The chemical problem at this site is to cover a small, mixed surface: on the target's strands, aromatic and aliphatic side chains lie right beside arginines, and the adjoining loops are largely polar. The target is a TRAM domain-containing protein from an uncultured Enorma species, and the binder is a nanobody. Every structure and binding effect described here is a model prediction, not an experimental finding.

Target sequence: MKLTIERMAYGPDAVARTPEGKTVFVRGGVAGDVVEAAIDSEEKSLIHAHVERVLEPSPDRVEPPCPFVGICGG

Starting nanobody: QVQLVQSGGGLVQAGGSLRLSCAASVRLSSIFQMGWYRQAPGKQRELVADIDDIGETYYADSGKGRFTISRDNAKNTVYLQMNRLKPEDTAVYYCHAIIPGRRFTSAWGQGTQVTVSS

Backbone model:
Amino acid sequence: MKLTIERMAYGPDAVARTPEGKTVFVRGGVAGDVVEAAIDSEEKSLIHAHVERVLEPSPDRVEPPCPFVGICGG
Amino acid sequence: QVQLVQSGGGLVQAGGSLRLSCAASVRLSSIFQMGWYRQAPGKQRELVADIDDIGETYYADSGKGRFTISRDNAKNTVYLQMNRLKPEDTAVYYCHAIIPGRRFTSAWGQGTQVTVSS
């Protein structure tokens, strides 16, 4: 699913929303990124997902995002 | 386990106002996001509004401009002020919270009926 990361939450999780407003917790994203994310679990009111790749990196990033969770120094 | 206890609701004529309350069993600083969903008969439960741990709010289009969500940390309570109510707002309103932990999880209130008569 394509998501725009709104902000960081606790720990490694970032936060996005579906078009319907459902909250998505995304591992591997940084605030302002546009990402392709895979759903890990979906509940009535929230989704857990992880970044498969960064489609558009945040303009506020100082370094390029790593698309591979756990490889780039995680 | 976080418990959410709702109050408010009831019957009101169109154009009227109601305030919903939701009290949490823990400090609001321990909760990532609180808000309300609503469910009318035969419809899916839908987001109405929420407020997060840094005070940022989100409003669904159905209540935008008419509903205001706020929080009172001293009372561990979140409020939904609903103004200019319409018959289409008739639903059961459920308080919802997103709880941090090893994974983010949900807690739900018991539901309160809001009925708006024409």
């Amino acid at each position: 699913m394509k998501l725009t990361i709104e902000r960081m939450a606790y720990g490694p999780d970032a936060v996005a929303r579906t078009p319907e407003g459902k909250t998505v917790f995304v591992r591997g994203g940084v605030a302002g990124d546009v990402v392709e994310a895979a759903i890990d679990s979906e509940e009535k009111s929230l989704i857990h997902a992880h970044v498969e790749r960064v489609l558009e990196p945040s303009p506020d990033r100082v370094e390029p995002p790593c698309p591979f969770v756990g490889i780039c120094g995680g | 386990q976080v418990q959410l206890v709702q109050s408010g609701g009831g019957l009101v004529q169109a154009g009227g106002s109601l305030r919903l309350s939701c009290a949490a069993s823990v400090r609001l600083s321990s909760i990532f996001q609180m808000g309300w969903y609503r469910q009318a008969p035969g419809k899916q439960r839908e987001l109405v509004a929420d407020i997060d741990d840094i005070g940022e709010t989100y409003y669904a289009d159905s209540g935008k401009g008419r509903f205001t969500i706020s929080r009172d940390n001293a009372k561990n309570t979140v409020y939904l002020q609903m103004n200019r109510l319409k018959p289409e707002d008739t639903a059961v309103y459920y308080c919802h919270a997103i709880i941090p932990g090893r994974r983010f999880t949900s807690a739900w209130g018991q539901g309160t009926q809001v009925t708006v008569s024409s």

Numbering runs sequentially along each chain and follows no antibody scheme. Edits are always to the binder, and each mutant is built on and compared with the incumbent, the best design up to that point.

The first mutant is D50N/Y58S/S106R. In CDR2, D50 forms a salt bridge with the target's R17, and Y58 lies against R17 and G21; in CDR3, S106 hydrogen-bonds to the target's S45. Incorporating these edits is predicted to reduce affinity sharply. No reliable pose emerges, so there are no new contacts to read. Removing both a charge partner and a ring from R17 could be responsible, as could placing an arginine near the target's K44.

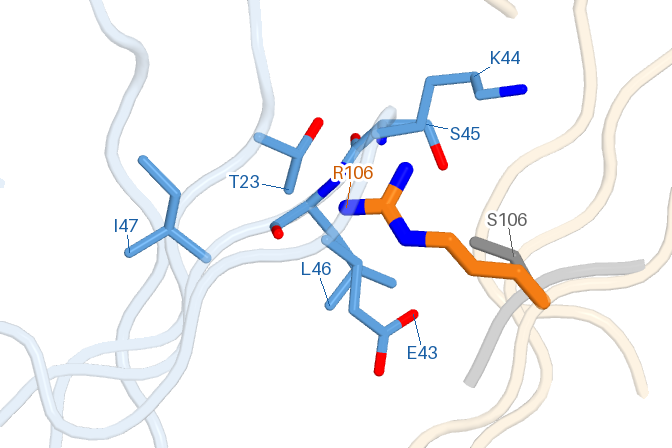
S106R laid onto the starting pose near target E43, K44 and S45, with the old side chain gray, the new one orange and target residues blue. Each close-up shows one of several predicted models, with close polar atoms joined by dashes; the text counts only contacts that most of the models share.

In D53Y/F104L/S106T, S106 changes along with D53, which pairs with the target's R7 and hydrogen-bonds to Y10, and F104, which rests on Y10, D13 and F25 while its backbone bonds to H48. A look at this mutant shows greatly impaired predicted binding. The complex cannot be placed with confidence. An acid and an aromatic ring disappear together, and their effects cannot be separated.

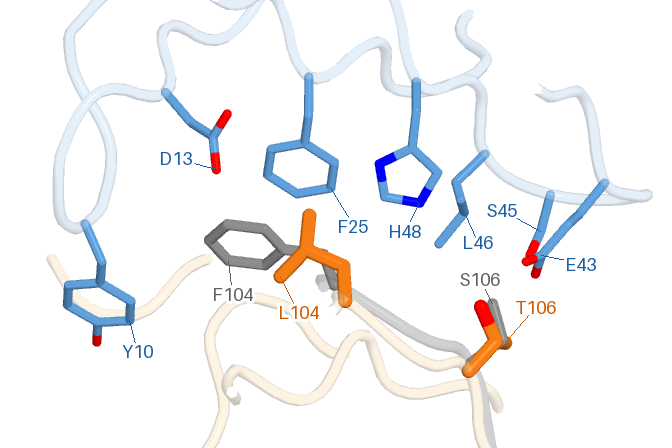
F104L and S106T laid onto the starting pose, with target Y10, F25, S45 and H48.

H96F replaces a CDR3 histidine that both touches and hydrogen-bonds to the target's S45. In this variant the predicted interaction is strengthened, and it becomes the incumbent. F96 still leans on S45, without the hydrogen bond. Elsewhere, the binder's S106 gains a bond to target E43, and its Q33 loses one to R17. A larger, less polar ring probably serves this spot better than the histidine's hydrogen bond does.

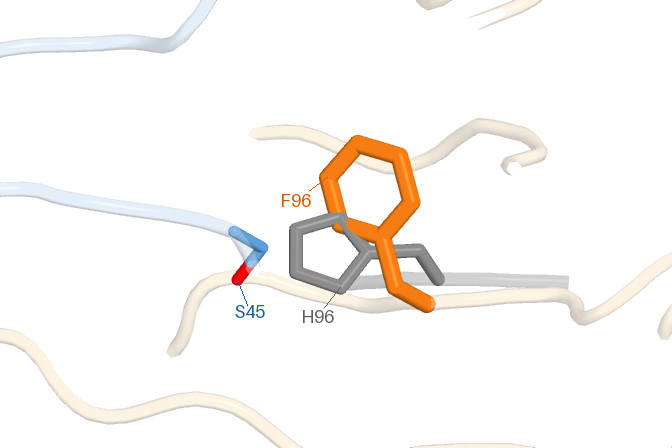
H96F beside target S45.

Y58K exchanges the ring lying over the target's R17 and G21 for a flexible cation. The modeled complex suggests essentially unchanged binding, and Y58 stays. The lysine reaches target E6 to form a salt bridge, but also runs along the like-charged R17, so attraction and repulsion may cancel.

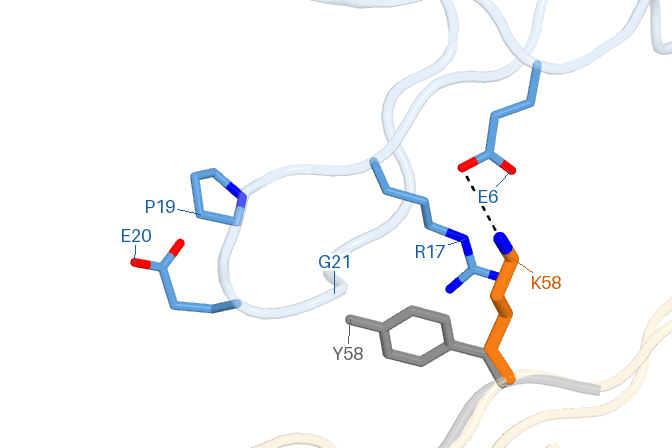
Y58K with target E6, R17 and G21.

Consider I54R/R103Y/S106E. I54 in CDR2 touches the target's R7; R103 in CDR3 contacts H48 and hydrogen-bonds to S41; S106 bonds to E43 and S45. Predicted affinity is raised, and all three edits are carried forward. R54 lies along R7 despite their shared charge, and Y103 only grazes H48. E106 sits near the like-charged E43, but meets K44 and hydrogen-bonds to the backbone of K44 and S45 while keeping the earlier S45 bond. That fuller grip on the loop is a plausible cause, though no edit is isolated.

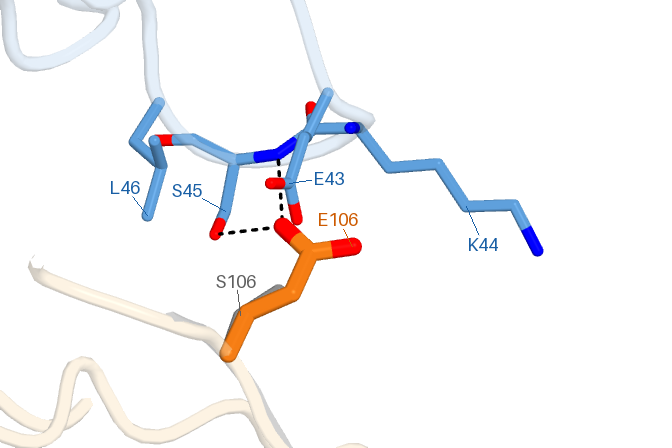
S106E at the target loop of E43, K44, S45 and L46.

Q33E/R102W/F104Y alters Q33 in CDR1, which hydrogen-bonds to the target's T23; R102, which has no lasting contact; and F104, the ring on Y10, D13 and F25. Introduced together, these edits are computed to be neutral for binding, and none is kept. E33 adds a salt bridge to R17, and W102 a backbone bond to R27. Y104 bonds to the Y10 backbone but gives up packing against Y10 and D13. The new polar contacts may merely repay the cost of shedding water.

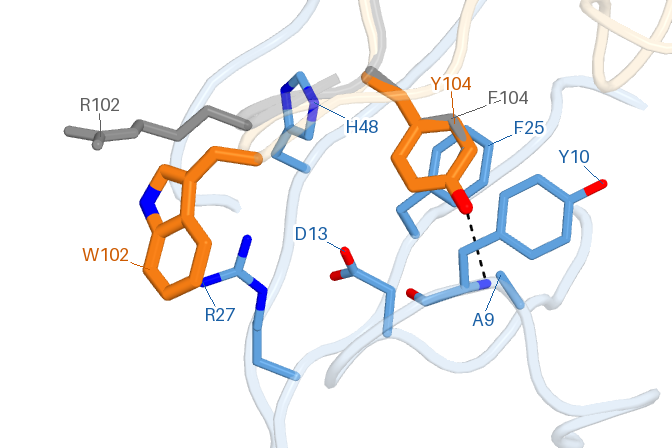
F104Y and R102W with target Y10, F25, R27 and H48.

D50L/R102K/T105S changes the partner of the target's R17, the unengaged R102, and T105, which brushes L46. Incorporating them is expected to reduce affinity greatly. L50 only skims R17, G21 and T23, while K102 and S105 are as uninvolved as their predecessors. The lost salt bridge is the likeliest cause, since the other two edits are conservative and peripheral.

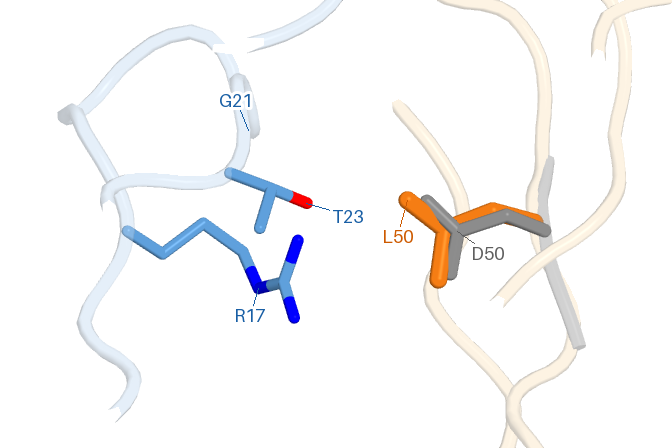
D50L with target R17, G21 and T23.

Y103T shrinks a side chain that only grazes the target's H48. On inspection, this edit does not move predicted binding, and Y103 remains. Threonine makes the same marginal contact, suggesting that the ring contributes little in this pose.

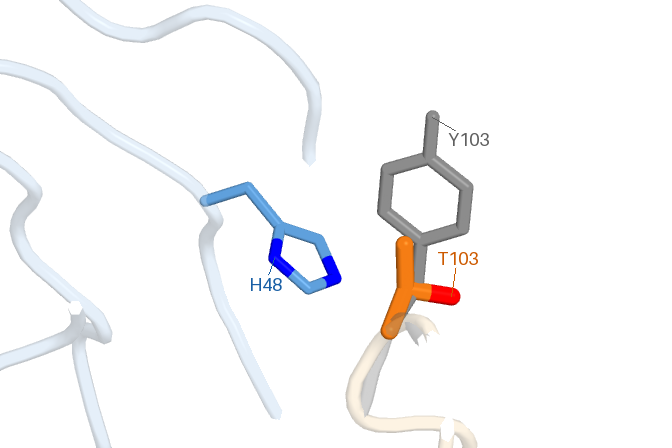
Y103T beside target H48.

F32K replaces the CDR1 ring nestled among the target's R7, A9, Y10, V15 and F25. In this variant the modeled interaction is severely weakened. K32 loses that packing and brings a positive charge close to R7, while the binder's D53 lets go of both R7 and Y10. F32 therefore appears to fill a largely nonpolar patch and to support the polar contacts next to it.

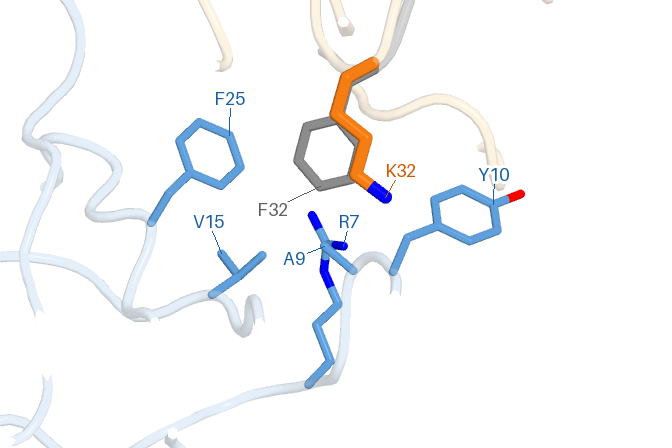
F32K among target R7, A9, Y10, V15 and F25.

F96Y adds a hydroxyl to the ring against the target's S45. The modeled complex suggests no real change in binding, so F96 stays. Tyrosine makes the same contact, consistent with the six-membered ring being what matters here.

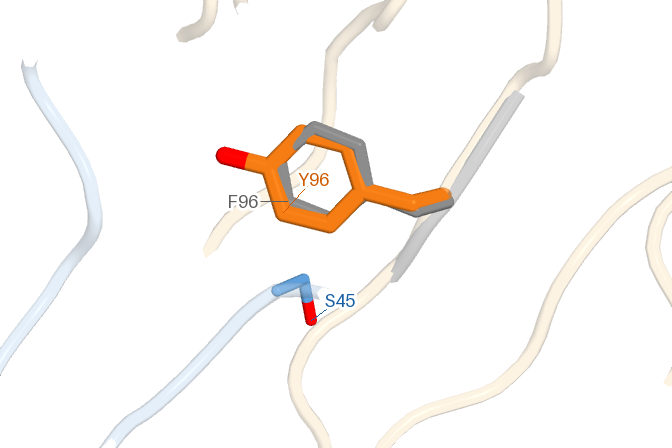
F96Y beside target S45.

Consider P100R, at a CDR3 proline resting on the target's Y10. Relative to the incumbent, predicted affinity is lowered. The arginine hardly reaches Y10. The binder's framework R45 gains a bond to the target's K44 backbone, but D53 loses its bond to Y10 and F104 its backbone bond to H48. Proline probably helps hold CDR3 in shape as well as supplying contact.

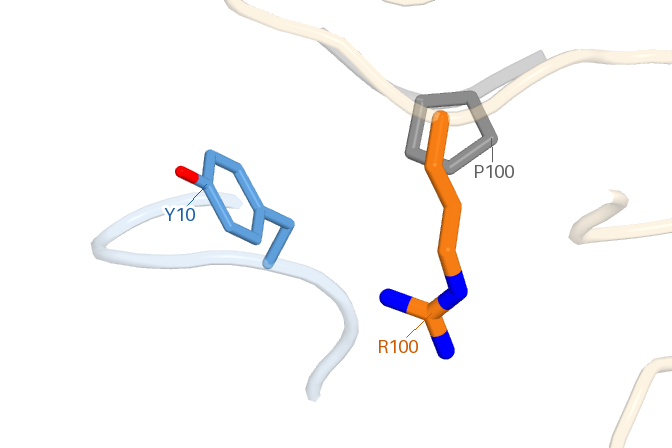
P100R beside target Y10.

R54L/F96H/E106S puts leucine at the position touching the target's R7 and restores the starting residues at the two positions facing the S45 loop. Introduced into the incumbent, it is a major setback for predicted binding. L54 still touches R7, H96 and S106 bond to S45, and the binder's Q33 regains R17, but the bonds to the loop backbone are gone. Undoing H96F presumably explains part of the drop; the shares of the other edits are unknown.

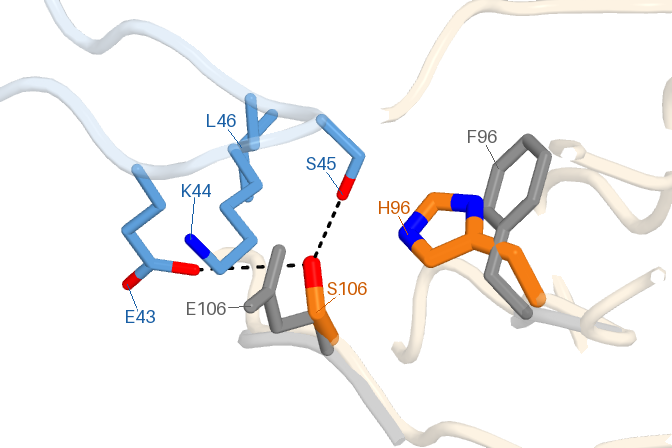
E106S and F96H with target E43, K44, S45 and L46.

F104Y now appears alone, at the ring covering the target's Y10, D13 and F25. Incorporating it is not expected to alter affinity, and F104 is retained. Tyrosine keeps Y10, F25 and the backbone bond to H48, and trades the D13 contact for a bond to the Y10 backbone. The binder's D53 also settles against Y10. The hydroxyl seems to be accommodated in a roughly even exchange.

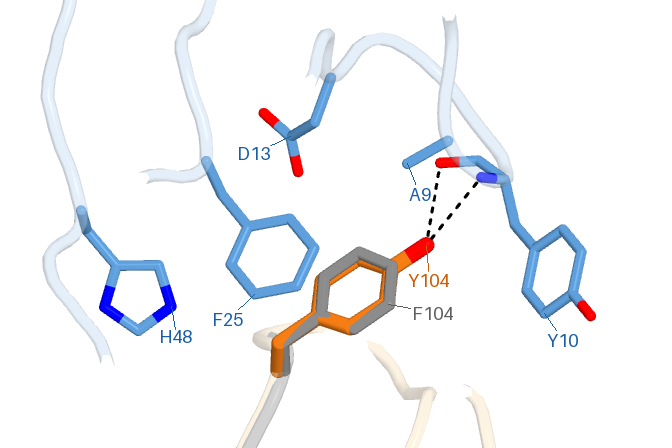
F104Y with target Y10, D13, F25 and H48.

F32Y/F96H/F104Y changes the rings on the target's V15 and F25 patch, on S45, and on Y10 and D13, respectively. Examined together, these edits badly impair predicted binding. No dependable pose results. Since F104Y alone is neutral in the model, suspicion falls on the return to H96 and on a hydroxyl at 32 that may have no room or partner.

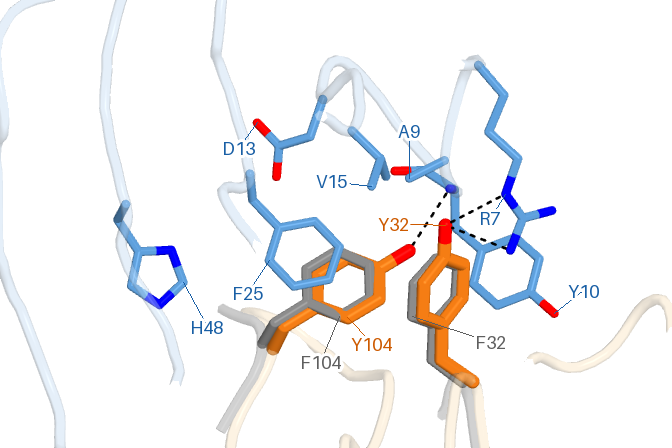
F32Y and F104Y with target R7, Y10, V15 and F25.

F32D/D53E/F96Y edits the same CDR1 ring, the aspartate bonded to the target's R7 and Y10, and the ring on S45. In this variant the computed interaction is much weakened. D32 forms a salt bridge with R7 but loses the ring's packing. E53 finds no stable partner, the binder's R54 leaves R7, and Y96 stays on S45. The new ion pair apparently cannot make up for the disruption around positions 32 and 53.

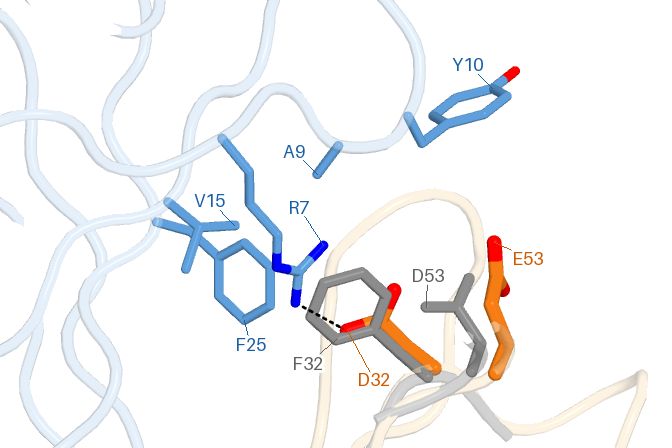
F32D and D53E with target R7, Y10, V15 and F25.

F32W/D52W/E106L enlarges the CDR1 ring, replaces another salt-bridge partner of the target's R7, and removes the glutamate holding K44 and S45. The model suggests far looser binding, with no trustworthy pose. Crowding by two tryptophans and the loss of polar bonds are both possible causes.

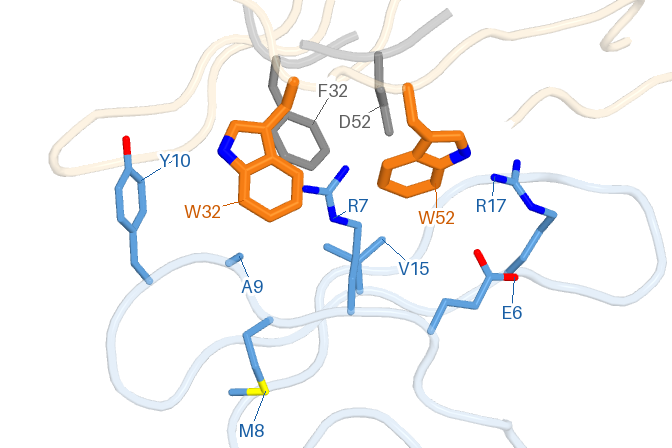
F32W and D52W with target R7, A9, Y10 and V15.

Consider I98L, at a CDR3 residue seated against the target's T23, F25 and L46. Predicted affinity is raised, and this mutant becomes the incumbent. Leucine touches the same residues, but the binder's R102 gains a backbone bond to target R27 and Y103 comes to rest on R27, while E106 releases K44. Moving the side-chain branch outward may let CDR3 settle more favorably.

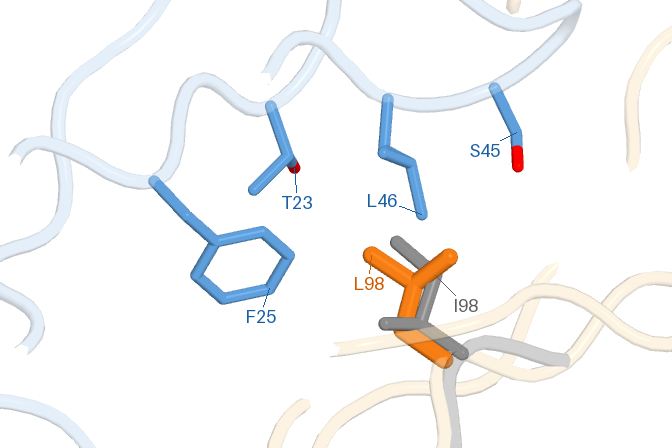
I98L with target T23, F25 and L46.

F104H changes a ring that now covers the target's A9 as well as Y10, D13 and F25. This edit is a setback for predicted binding. Histidine hydrogen-bonds to D13 and keeps F25 and the H48 backbone bond, but loses A9 and Y10. The binder's Y103 leaves R27, although E106 regains the K44 backbone. A smaller, more polar ring probably covers this surface too poorly.

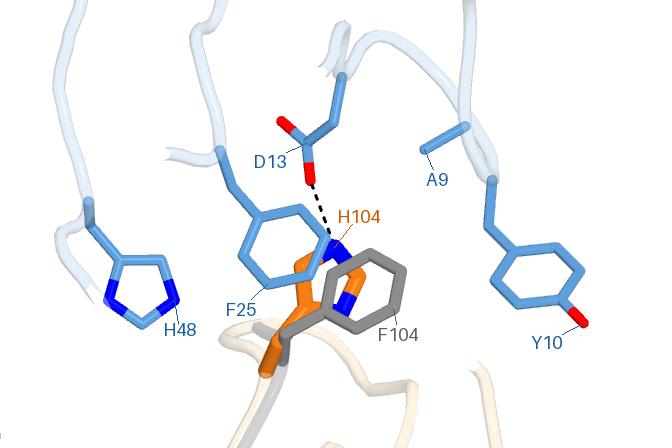
F104H with target A9, Y10, D13, F25 and H48.

Y103I/F104I/T105Y edits the residue on the target's R27, the ring spanning A9 to F25, and the threonine brushing L46. Incorporating these edits is predicted to reduce affinity. Both isoleucines touch H48, and I104 keeps F25 and the backbone bond but no longer reaches A9, Y10 or D13. Y105 finds no steady partner. The binder's E106 picks up L46, while R102 loses R27. Reduced coverage at 104 would fit the histidine result, though it is not isolated here.

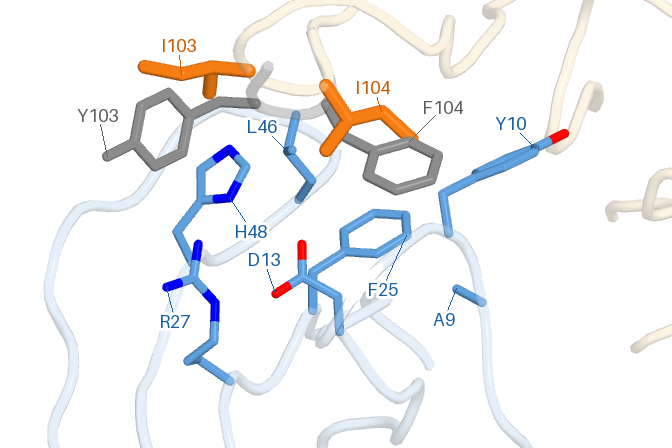
F104I and Y103I with target Y10, F25, R27 and H48.

The best design overall is the starting nanobody with I54R/H96F/I98L/R103Y/S106E. It is predicted to bind far better than the start, with a confidently modeled interface.

Final sequence: QVQLVQSGGGLVQAGGSLRLSCAASVRLSSIFQMGWYRQAPGKQRELVADIDDRGETYYADSGKGRFTISRDNAKNTVYLQMNRLKPEDTAVYYCFALIPGRYFTEAWGQGTQVTVSS

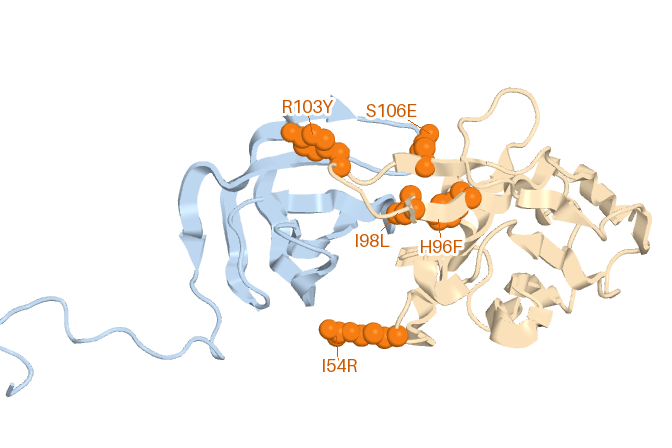
The final complex, with the target pale blue, the binder pale orange and the side chains that differ from the start as orange spheres.

The predictions favor a binder that covers the target's A9, Y10, V15 and F25 with phenylalanine at 32 and phenylalanine or tyrosine at 104. They favor leucine over isoleucine at 98, against T23, F25 and L46, and proline at 100, against Y10. At the target's S45 loop, they prefer phenylalanine or tyrosine to histidine at 96. Glutamate at 106 and the aspartates at 50, facing R17, and at 52 and 53, facing R7, are also worth keeping, though that evidence comes only from combined edits. Positions 58 and 103 show some latitude, accepting lysine and threonine before I98L. The things to avoid are a charge at 32, a smaller or nonaromatic side chain at 104, arginine at 100, and stripping the acids from the target's arginines. In these models, a new salt bridge or hydrogen bond does not make up for lost aromatic packing on the target's nonpolar patch.